# Design review: a minibinder against the protease Prp

Target, ribosomal-processing cysteine protease Prp from an unclassified Dehalobacter: MIKVSVSNNGFSVHGHANFKPYGEDIVCSAVSAITQSIANGLYKFCDASYASHEGLLAVYVSNPDDCCKALLFSLRYGLQQIQKEFPEYLSLTEVWDCA

Starting binder, a 94-residue minibinder: GLKELLEIILEALESNGIIINEGSDDEDEAFATVTADFSLEEYLNEEFEDPSDVLMFLMKIAHKALQEKGIPPSKYRIEIEFDGNTLKITLSRV

In silico complex, binder last:
Amino acid sequence: MIKVSVSNNGFSVHGHANFKPYGEDIVCSAVSAITQSIANGLYKFCDASYASHEGLLAVYVSNPDDCCKALLFSLRYGLQQIQKEFPEYLSLTEVWDCA
Amino acid sequence: GLKELLEIILEALESNGIIINEGSDDEDEAFATVTADFSLEEYLNEEFEDPSDVLMFLMKIAHKALQEKGIPPSKYRIEIEFDGNTLKITLSRV
Repeated sequence: MIKVSVSNNGFSVHGHANFKPYGEDIVCSAVSAITQSIANGLYKFCDASYASHEGLLAVYVSNPDDCCKALLFSLRYGLQQIQKEFPEYLSLTEVWDCA
Repeated sequence: GLKELLEIILEALESNGIIINEGSDDEDEAFATVTADFSLEEYLNEEFEDPSDVLMFLMKIAHKALQEKGIPPSKYRIEIEFDGNTLKITLSRV
């Protein structure tokens, strides 16, 4: 299962869908394409930092403006569509700033 | 320099209960790096159930520590890489 967390301060993605063998896993490919596209946008337009581990990417955005939030909102919508179609392979959690 | 800023980050991590056993460091005009032994599994609990939760926490503490010293987040980038039991933190100027 792929675990994704999205908030105003960034996102994280960890794990593998194990939907199909490597090279044929459309769930992993779709999640990877969306998360990499949004990460690149965050790097370009936001004060973004990243952390990585095997099978894990985490992107942190300090002091997000509306552009940064729009990118993260778009990520959330794309991942929600994947989760709706493949609910057993993707877990999506929304984590917003601590109060 | 950047090494002093990286040390500020490391002190903030220790103040939040994150122990990084410093193994080596490197510094250039554009970046400073520390590479150390780090056991991610020691910090997993009910609050941090996934490795990504720990890494996001580390990044948040690091950015807050520099911000509290008056260093604008737009001036630097923090990269955290974890491979097995090895952690690498890189601070670079943007």

Prp is a bacterial cysteine protease that trims a ribosomal protein. No binding experiment stands behind this review: structures and outcomes alike are computed.

## The site

The target offers a strand running from A48 to H53, flanked by L56, A58, V59 and Y60, with S5, F11 and S12 on other strand segments. It is a mixed surface: small and greasy in the middle, polar at the edges, with D47 and S62 in loops.

The starting binder meets it with two elements. Its helix 3 lays L55, M56 and M59 over the greasy part, while S52 hydrogen-bonds to target S12 and H63 hydrogen-bonds to target S49. Its strand 3 pairs backbone to backbone with the target strand, I78 and I80 at Y50, I80 and F82 at S52. Each variant below is built on the running best, which begins as this design.

## S52→E

The model suggests that S52→E leaves affinity for the target higher than before. The substitution joins the running best.

Position 52 sits near the start of helix 3. Serine hydrogen-bonds to target S12 and packs on L56. Glutamate keeps the hydrogen bond and now packs on S12 itself. The likely benefit is size, since the longer side chain covers more of S12. Nearby contacts shift too: binder L55 reaches H53 and A58, while D50 loses its hydrogen bond to H14.

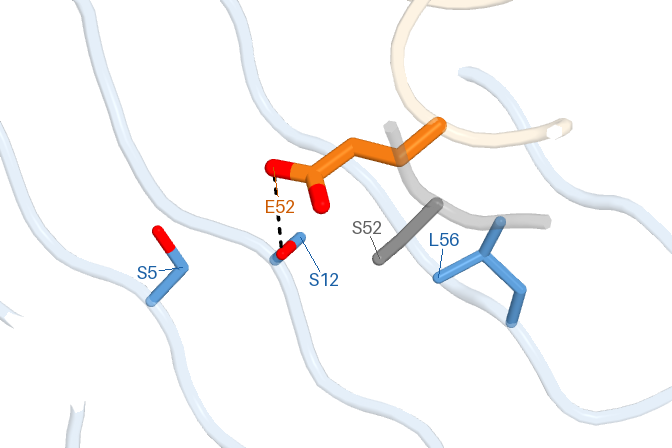
Close-up of S52→E, with the old side chain gray, the new one orange, and target residues S5, S12 and L56 blue. Each close-up shows one of several predicted models, with close polar atoms joined by dashes; the discussion ignores those that don't recur across predictions.

## H63→Q

Effect on affinity, H63→Q: detrimental, and by a large predicted margin. The running best keeps H63.

H63, on helix 3, packs against target D47, A48, S49, Y60 and S62 and hydrogen-bonds to S49 and S62. With glutamine the model finds no reliable placement for the residue, so there are no new contacts to read. Glutamine can still hydrogen-bond but has no aromatic ring, which suggests that the ring's packing matters here.

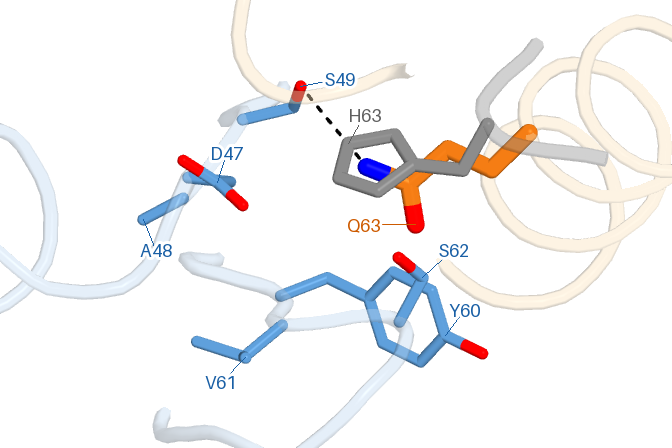
Close-up of H63→Q beside target residues D47, A48, S49, Y60, V61 and S62.

## M56→A with Q67→V and R77→L

Engineered into the running best, the combined M56→A, Q67→V and R77→L mutations are predicted to loosen binding to the target severely. None is carried forward.

Before the change, M56 packs on target Y60, Q67 hydrogen-bonds to S62, and R77, at the start of strand 3, packs on Y43. Afterwards none of the three has a trustworthy modelled position. Alanine gives up hydrophobic bulk and valine cannot hydrogen-bond through its side chain, so either could plausibly hurt, but this variant cannot separate them.

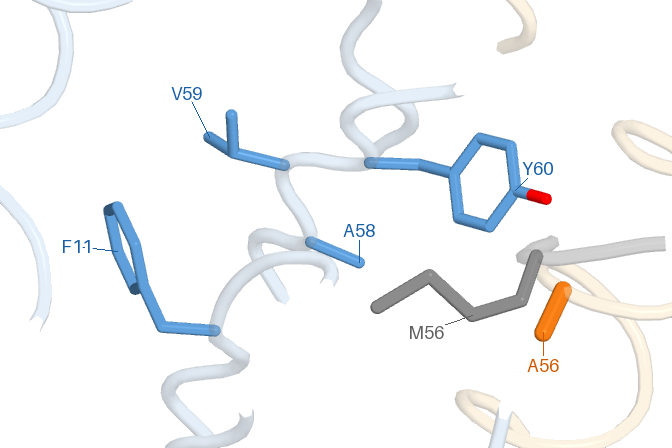
Close-up of M56→A beside target residues F11, A58, V59 and Y60.

## F82→V with E47→Q and D83→E

The F82→V, E47→Q and D83→E combination, compared with the running best, is predicted to enhance affinity for the target. All three substitutions are carried forward.

Only position 82 has a direct role in the interface. Phenylalanine there packs on target H53 while its backbone pairs with S52. Valine keeps both and adds a backbone hydrogen bond to H53. Positions 47 and 83 have no lasting contact with the target before or after. The contacts therefore point towards F82→V, perhaps because a smaller side chain suits the space beside H53, but the credit remains shared.

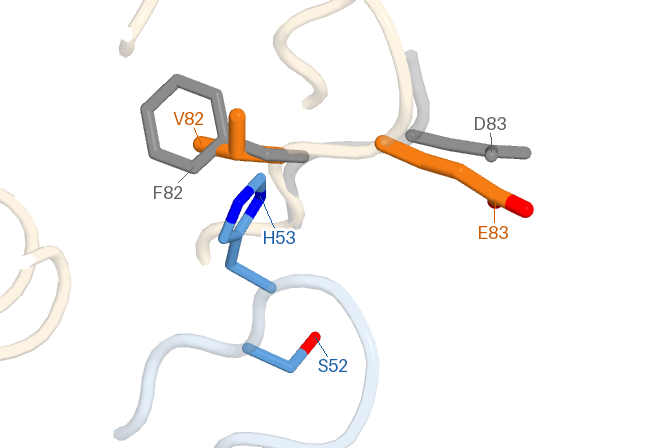
Close-up of F82→V and D83→E beside target residues S52 and H53.

## P73→L

P73→L outcome: binder likely tighter than the running best, according to the model. Leucine becomes part of the running best.

Position 73 lies in the loop before strand 3 and packs on target D47. Leucine packs on the same residue, and no other contact changes. The contacts do not explain the predicted gain.

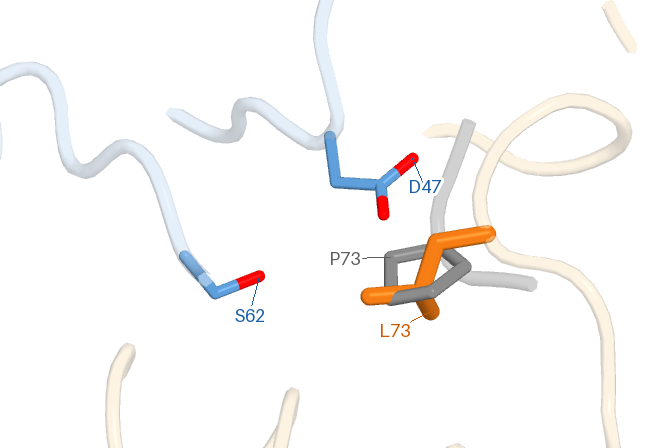
Close-up of P73→L beside target residues D47 and S62.

## M59→L

All told, the M59→L variant is predicted to bind the target no differently. The running best keeps methionine.

M59 is central on helix 3, packing over target S49, Y50, A51, A58, V59 and Y60. Leucine covers the same surface except V59. Both side chains are hydrophobic and of similar size, which probably explains the even result. Small gains appear elsewhere, with binder M56 reaching F11 and the backbone of I78 hydrogen-bonding to S49.

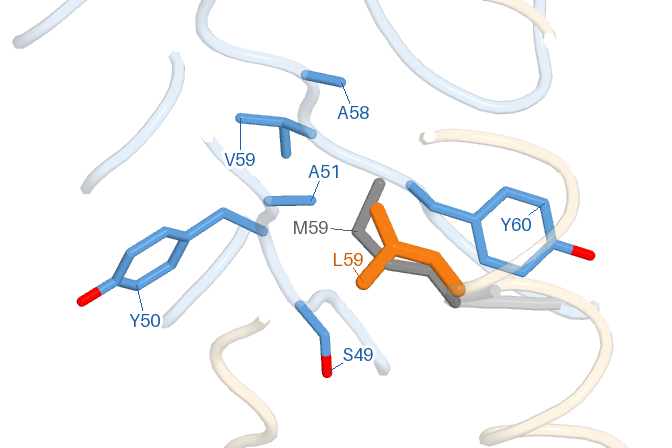
Close-up of M59→L beside target residues S49, Y50, A51, A58, V59 and Y60.

## L55→K with M59→A and L73→Y

The model suggests that L55→K, M59→A and L73→Y together leave affinity for the target far lower than before. The running best is unchanged.

L55 packs on target A51, S52, H53, L56 and A58, beside the surface covered by M59, while L73 touches D47. None of the replacements is placed with confidence. Lysine brings charge to a greasy contact and alanine removes most of a large side chain, so both are reasonable suspects. The variant does not say which matters more, or whether tyrosine contributes.

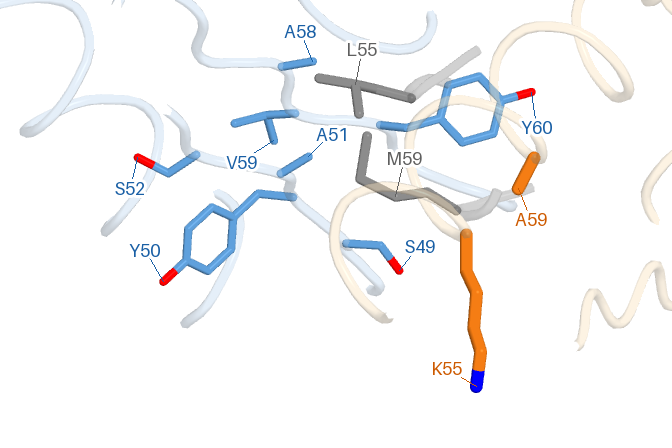
Close-up of L55→K and M59→A beside target residues S49, Y50, A51, S52, A58, V59 and Y60.

## L55→N

Effect on affinity, L55→N: detrimental, with a large predicted loss. Leucine stays.

Here position 55 is tested alone. Leucine's hydrophobic packing spans target A51 to H53, L56 and A58; asparagine gets no dependable pose there. The two are similar in size, so the likely problem is polarity: an amide gains little from L56 and the alanines.

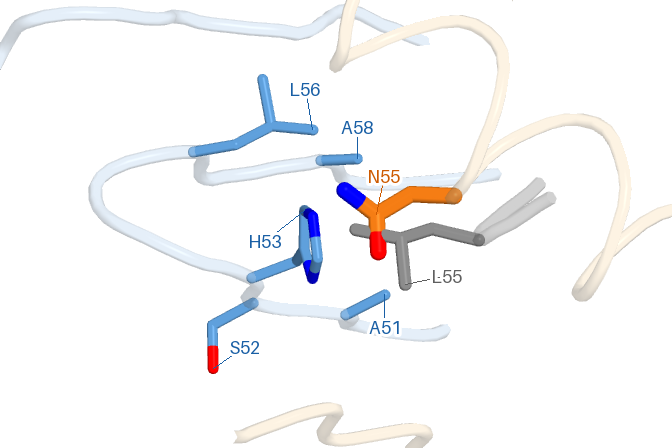
Close-up of L55→N beside target residues A51, S52, H53, L56 and A58.

## L55→A

Engineered into the running best, the L55→A mutation is predicted to loosen binding to the target by a wide margin. Leucine stays again.

Alanine is hydrophobic, unlike asparagine, but much smaller than leucine. The model cannot place it confidently against the target residues that leucine covers. The inference is that this spot needs bulk as well as greasiness.

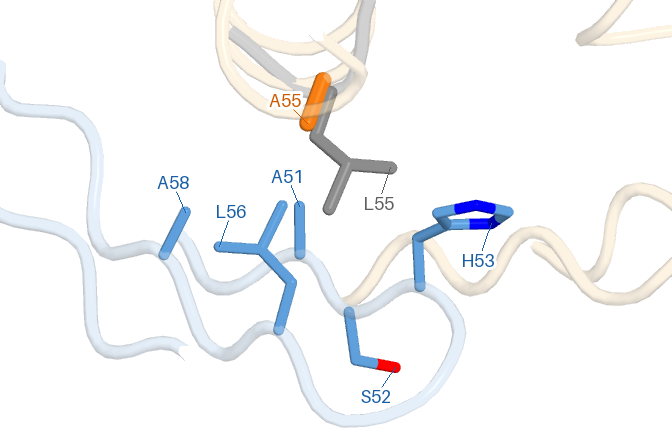
Close-up of L55→A beside target residues A51, S52, H53, L56 and A58.

## R77→L

R77→L, compared with the running best, is predicted to preserve affinity for the target. It is not adopted.

R77 packs on target Y43. Leucine does so too, and also reaches Y50. Losing the positive charge appears to cost nothing, probably because the contact with Y43 does not depend on it. R77→L is thus a less likely culprit in the earlier M56→A combination, though that test used a different background.

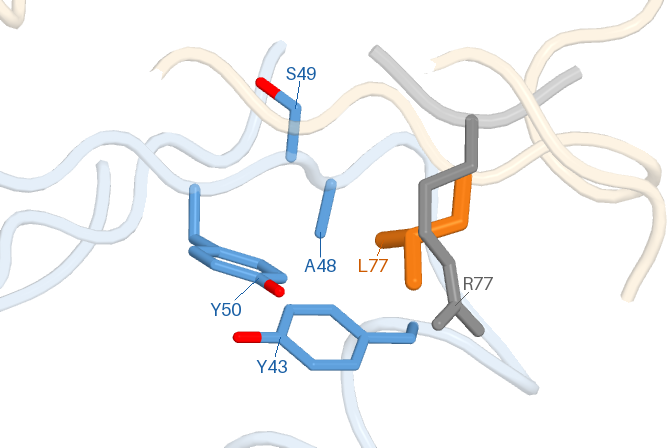
Close-up of R77→L beside target residues Y43, A48, S49 and Y50.

## K60→R

K60→R outcome: binder likely on par with the running best, as modelled. Lysine is retained.

K60, on helix 3, packs along target Y60, and arginine does the same. Both are long and positively charged, so the exchange is conservative and the level result unsurprising.

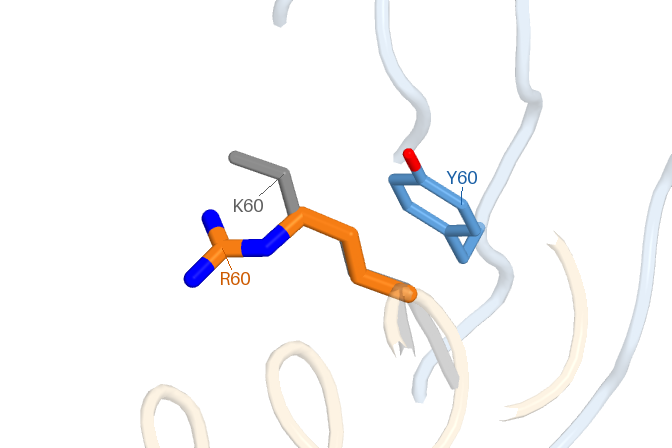
Close-up of K60→R beside target residue Y60.

## M59→Y

All told, the M59→Y variant is predicted to bind the target much more weakly. Methionine remains.

Methionine packs across target S49 to A51 and A58 to Y60, a surface leucine also suits. Tyrosine has no confident pose there. It is larger, more rigid and carries a hydroxyl, so it may simply fit this greasy spot poorly.

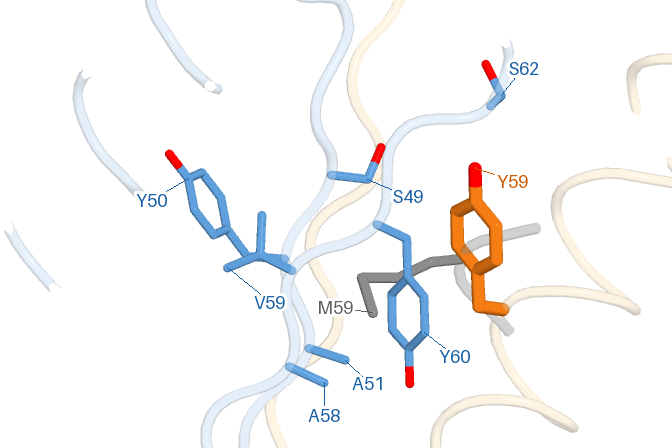
Close-up of M59→Y beside target residues S49, Y50, A51, A58, V59, Y60 and S62.

## Q67→R

The model suggests that Q67→R leaves affinity for the target where it was. Glutamine is kept.

Q67, towards the end of helix 3, hydrogen-bonds to target S62. Arginine keeps that bond and adds a salt bridge with D47, as its positive charge allows. The contacts do not show why this extra interaction brings no predicted gain.

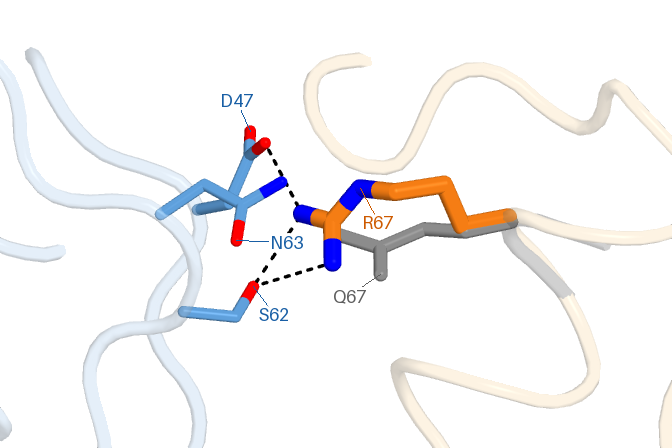
Close-up of Q67→R beside target residues D47, S62 and N63.

## L40→M

Effect on affinity, L40→M: none expected. Leucine stays in place.

L40, on helix 2, packs on target H53 at the margin of the site. Methionine makes the same contact, and the two are alike in size and hydrophobicity.

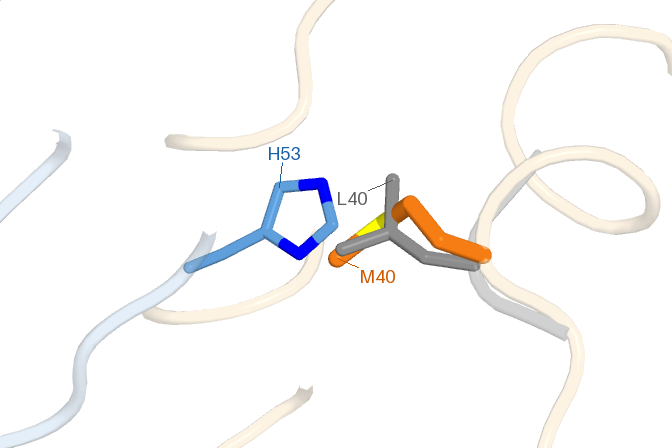
Close-up of L40→M beside target residue H53.

## P51→M with Q67→R and R77→L

Engineered into the running best, the P51→M, Q67→R and R77→L mutations together are predicted to preserve binding to the target. None is adopted.

P51, at the start of helix 3, packs on target H53; methionine also reaches L56. R67 again bridges to D47 and bonds to S62, and L77 again packs on Y43 and Y50. The backbone of S74 gains a hydrogen bond to D47. These added contacts bring no predicted benefit, and they do not reveal why.

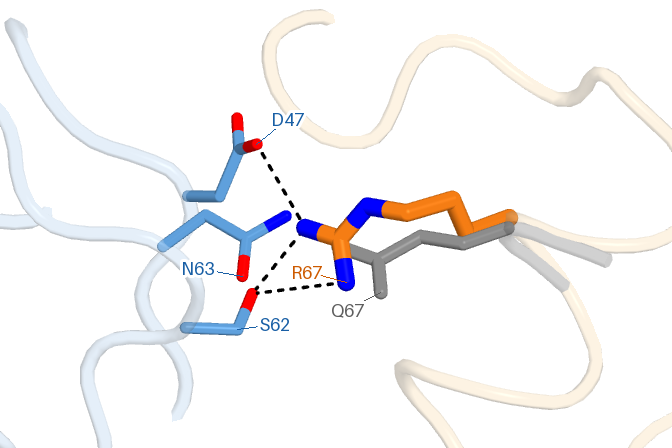
Close-up of Q67→R, from the combined variant, beside target residues D47, S62 and N63.

## H63→N with K60→E and E83→D

The H63→N, K60→E and E83→D combination, compared with the running best, is predicted to reduce affinity for the target greatly. The running best stands.

N63 keeps a hydrogen bond to target S49 and packing on Y60, but loses its hold on A48 and S62. Q67 also loses its hydrogen bond to S62. E60 still packs on Y60, and position 83 has no settled contact either way. The shrunken footprint at 63 is the clearest change, and asparagine, like glutamine, lacks the ring. Even so, K60→E reverses a charge and could share the blame.

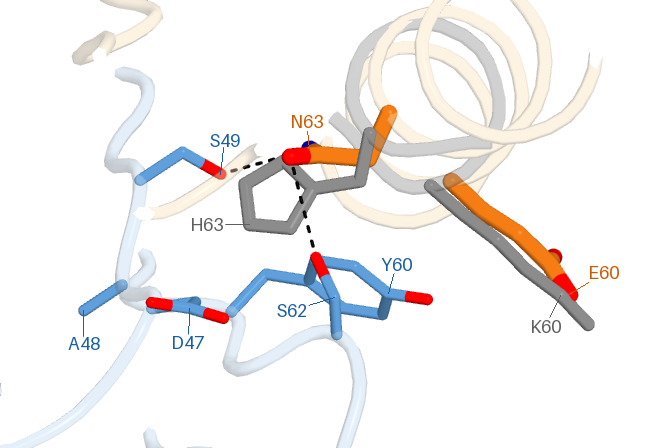
Close-up of H63→N and K60→E beside target residues D47, A48, S49, Y60 and S62.

## E52→P

E52→P outcome: binder likely on par with the running best, in the model's estimate. Glutamate is kept.

E52 hydrogen-bonds to target S12 and packs on S12 and L56. Proline loses the hydrogen bond but keeps the packing. This fits the idea that covering S12 matters more here than bonding to it.

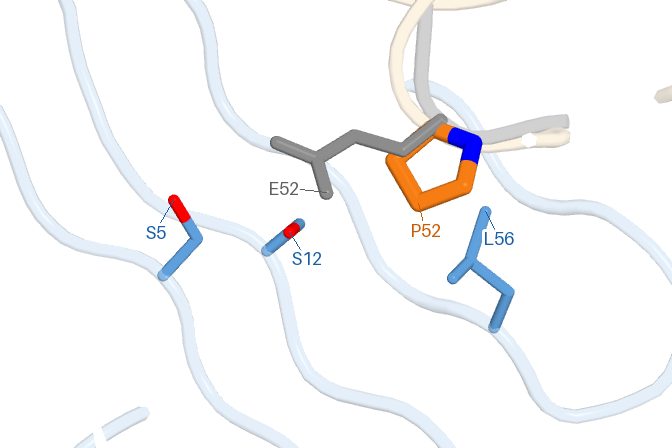
Close-up of E52→P beside target residues S5, S12 and L56.

## L55→M with L40→D and M59→L

All told, the L55→M, L40→D and M59→L variant is predicted to bind the target more weakly. It is set aside.

M55 still packs on target A51, H53 and L56 but loses S52 and A58. D40 loses the contact with H53, as might be expected when a charge replaces a greasy side chain. M59→L is level on its own, so suspicion falls on the other two, which this variant does not separate.

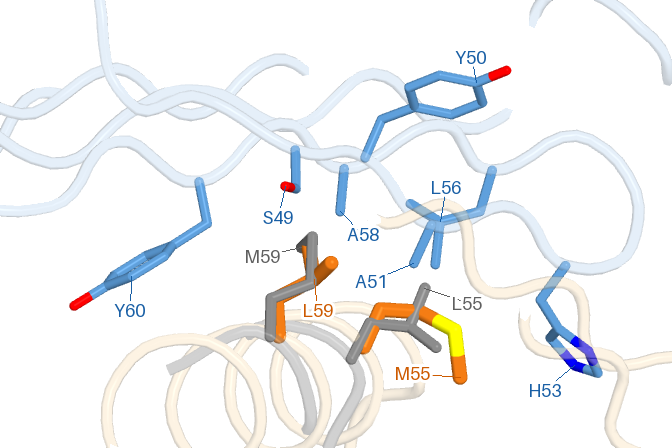
Close-up of L55→M and M59→L beside target residues S49, Y50, A51, H53, L56, A58 and Y60.

## I78→F with E81→R and E83→R

The model suggests that I78→F, E81→R and E83→R together leave affinity for the target where it was. The running best is unchanged.

F78 keeps the backbone pairing with target Y50 and adds packing on S49. R81 only grazes Y50 and S52, and R83 brushes E54. The preserved strand pairing probably accounts for the steady prediction.

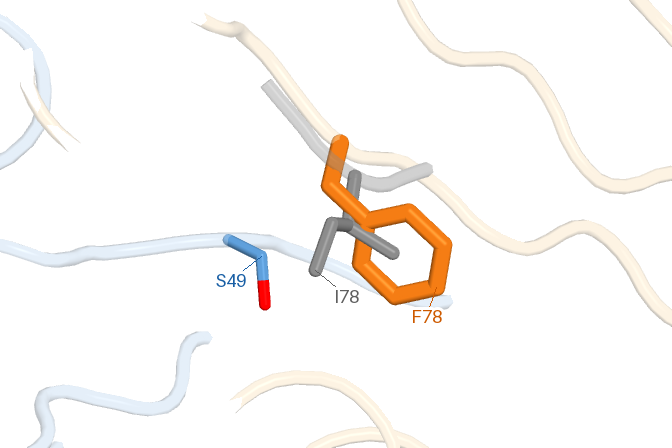
Close-up of I78→F beside target residue S49.

## The overall best

The best design is the one reached with P73→L. It carries S52→E, E47→Q, F82→V, D83→E and P73→L, and is predicted to bind far more strongly than the start.

Final binder: GLKELLEIILEALESNGIIINEGSDDEDEAFATVTADFSLEEYLNEQFEDPEDVLMFLMKIAHKALQEKGIPLSKYRIEIEVEGNTLKITLSRV

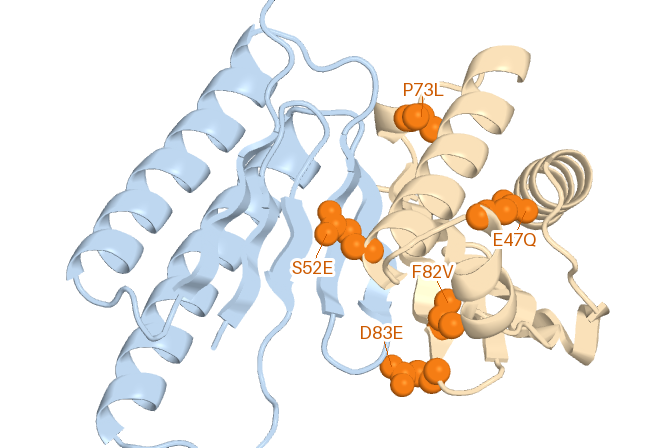
The whole final complex, with the target pale blue, the binder pale orange, and the side chains that differ from the start shown as orange spheres.

## What this target wants from a binder

The predictions favor a helix that presses a greasy face onto A51, L56, A58 and Y60 of the target. Position 55 carries much of this and wants leucine: alanine and asparagine each fail badly alone, and methionine and lysine appear only in weakened combinations. Position 59 accepts methionine or leucine but not tyrosine; alanine is doubtful, having been tried only in company. M56 is best left alone, since its one replacement came in a losing group.

Position 63 favors histidine, whose ring and hydrogen bonds both engage the target. Glutamine fails alone, and asparagine fails in a combination. At position 52, a side chain that covers S12 is preferred: glutamate improves on serine, and proline matches glutamate.

Along strand 3, keep the backbone pairing with Y50 and S52. Valine at 82 is favored, though its gain is shared with two other substitutions. Leucine at 73 beats proline for reasons the contacts do not show.

The rim is forgiving. L40→M, K60→R, Q67→R and R77→L are all predicted to be neutral, so added contacts there should not be counted on to help. Avoid polar or undersized side chains at 55, and treat charge reversal at 60 and a charge at 40 with caution, since both occur only in weakened combinations.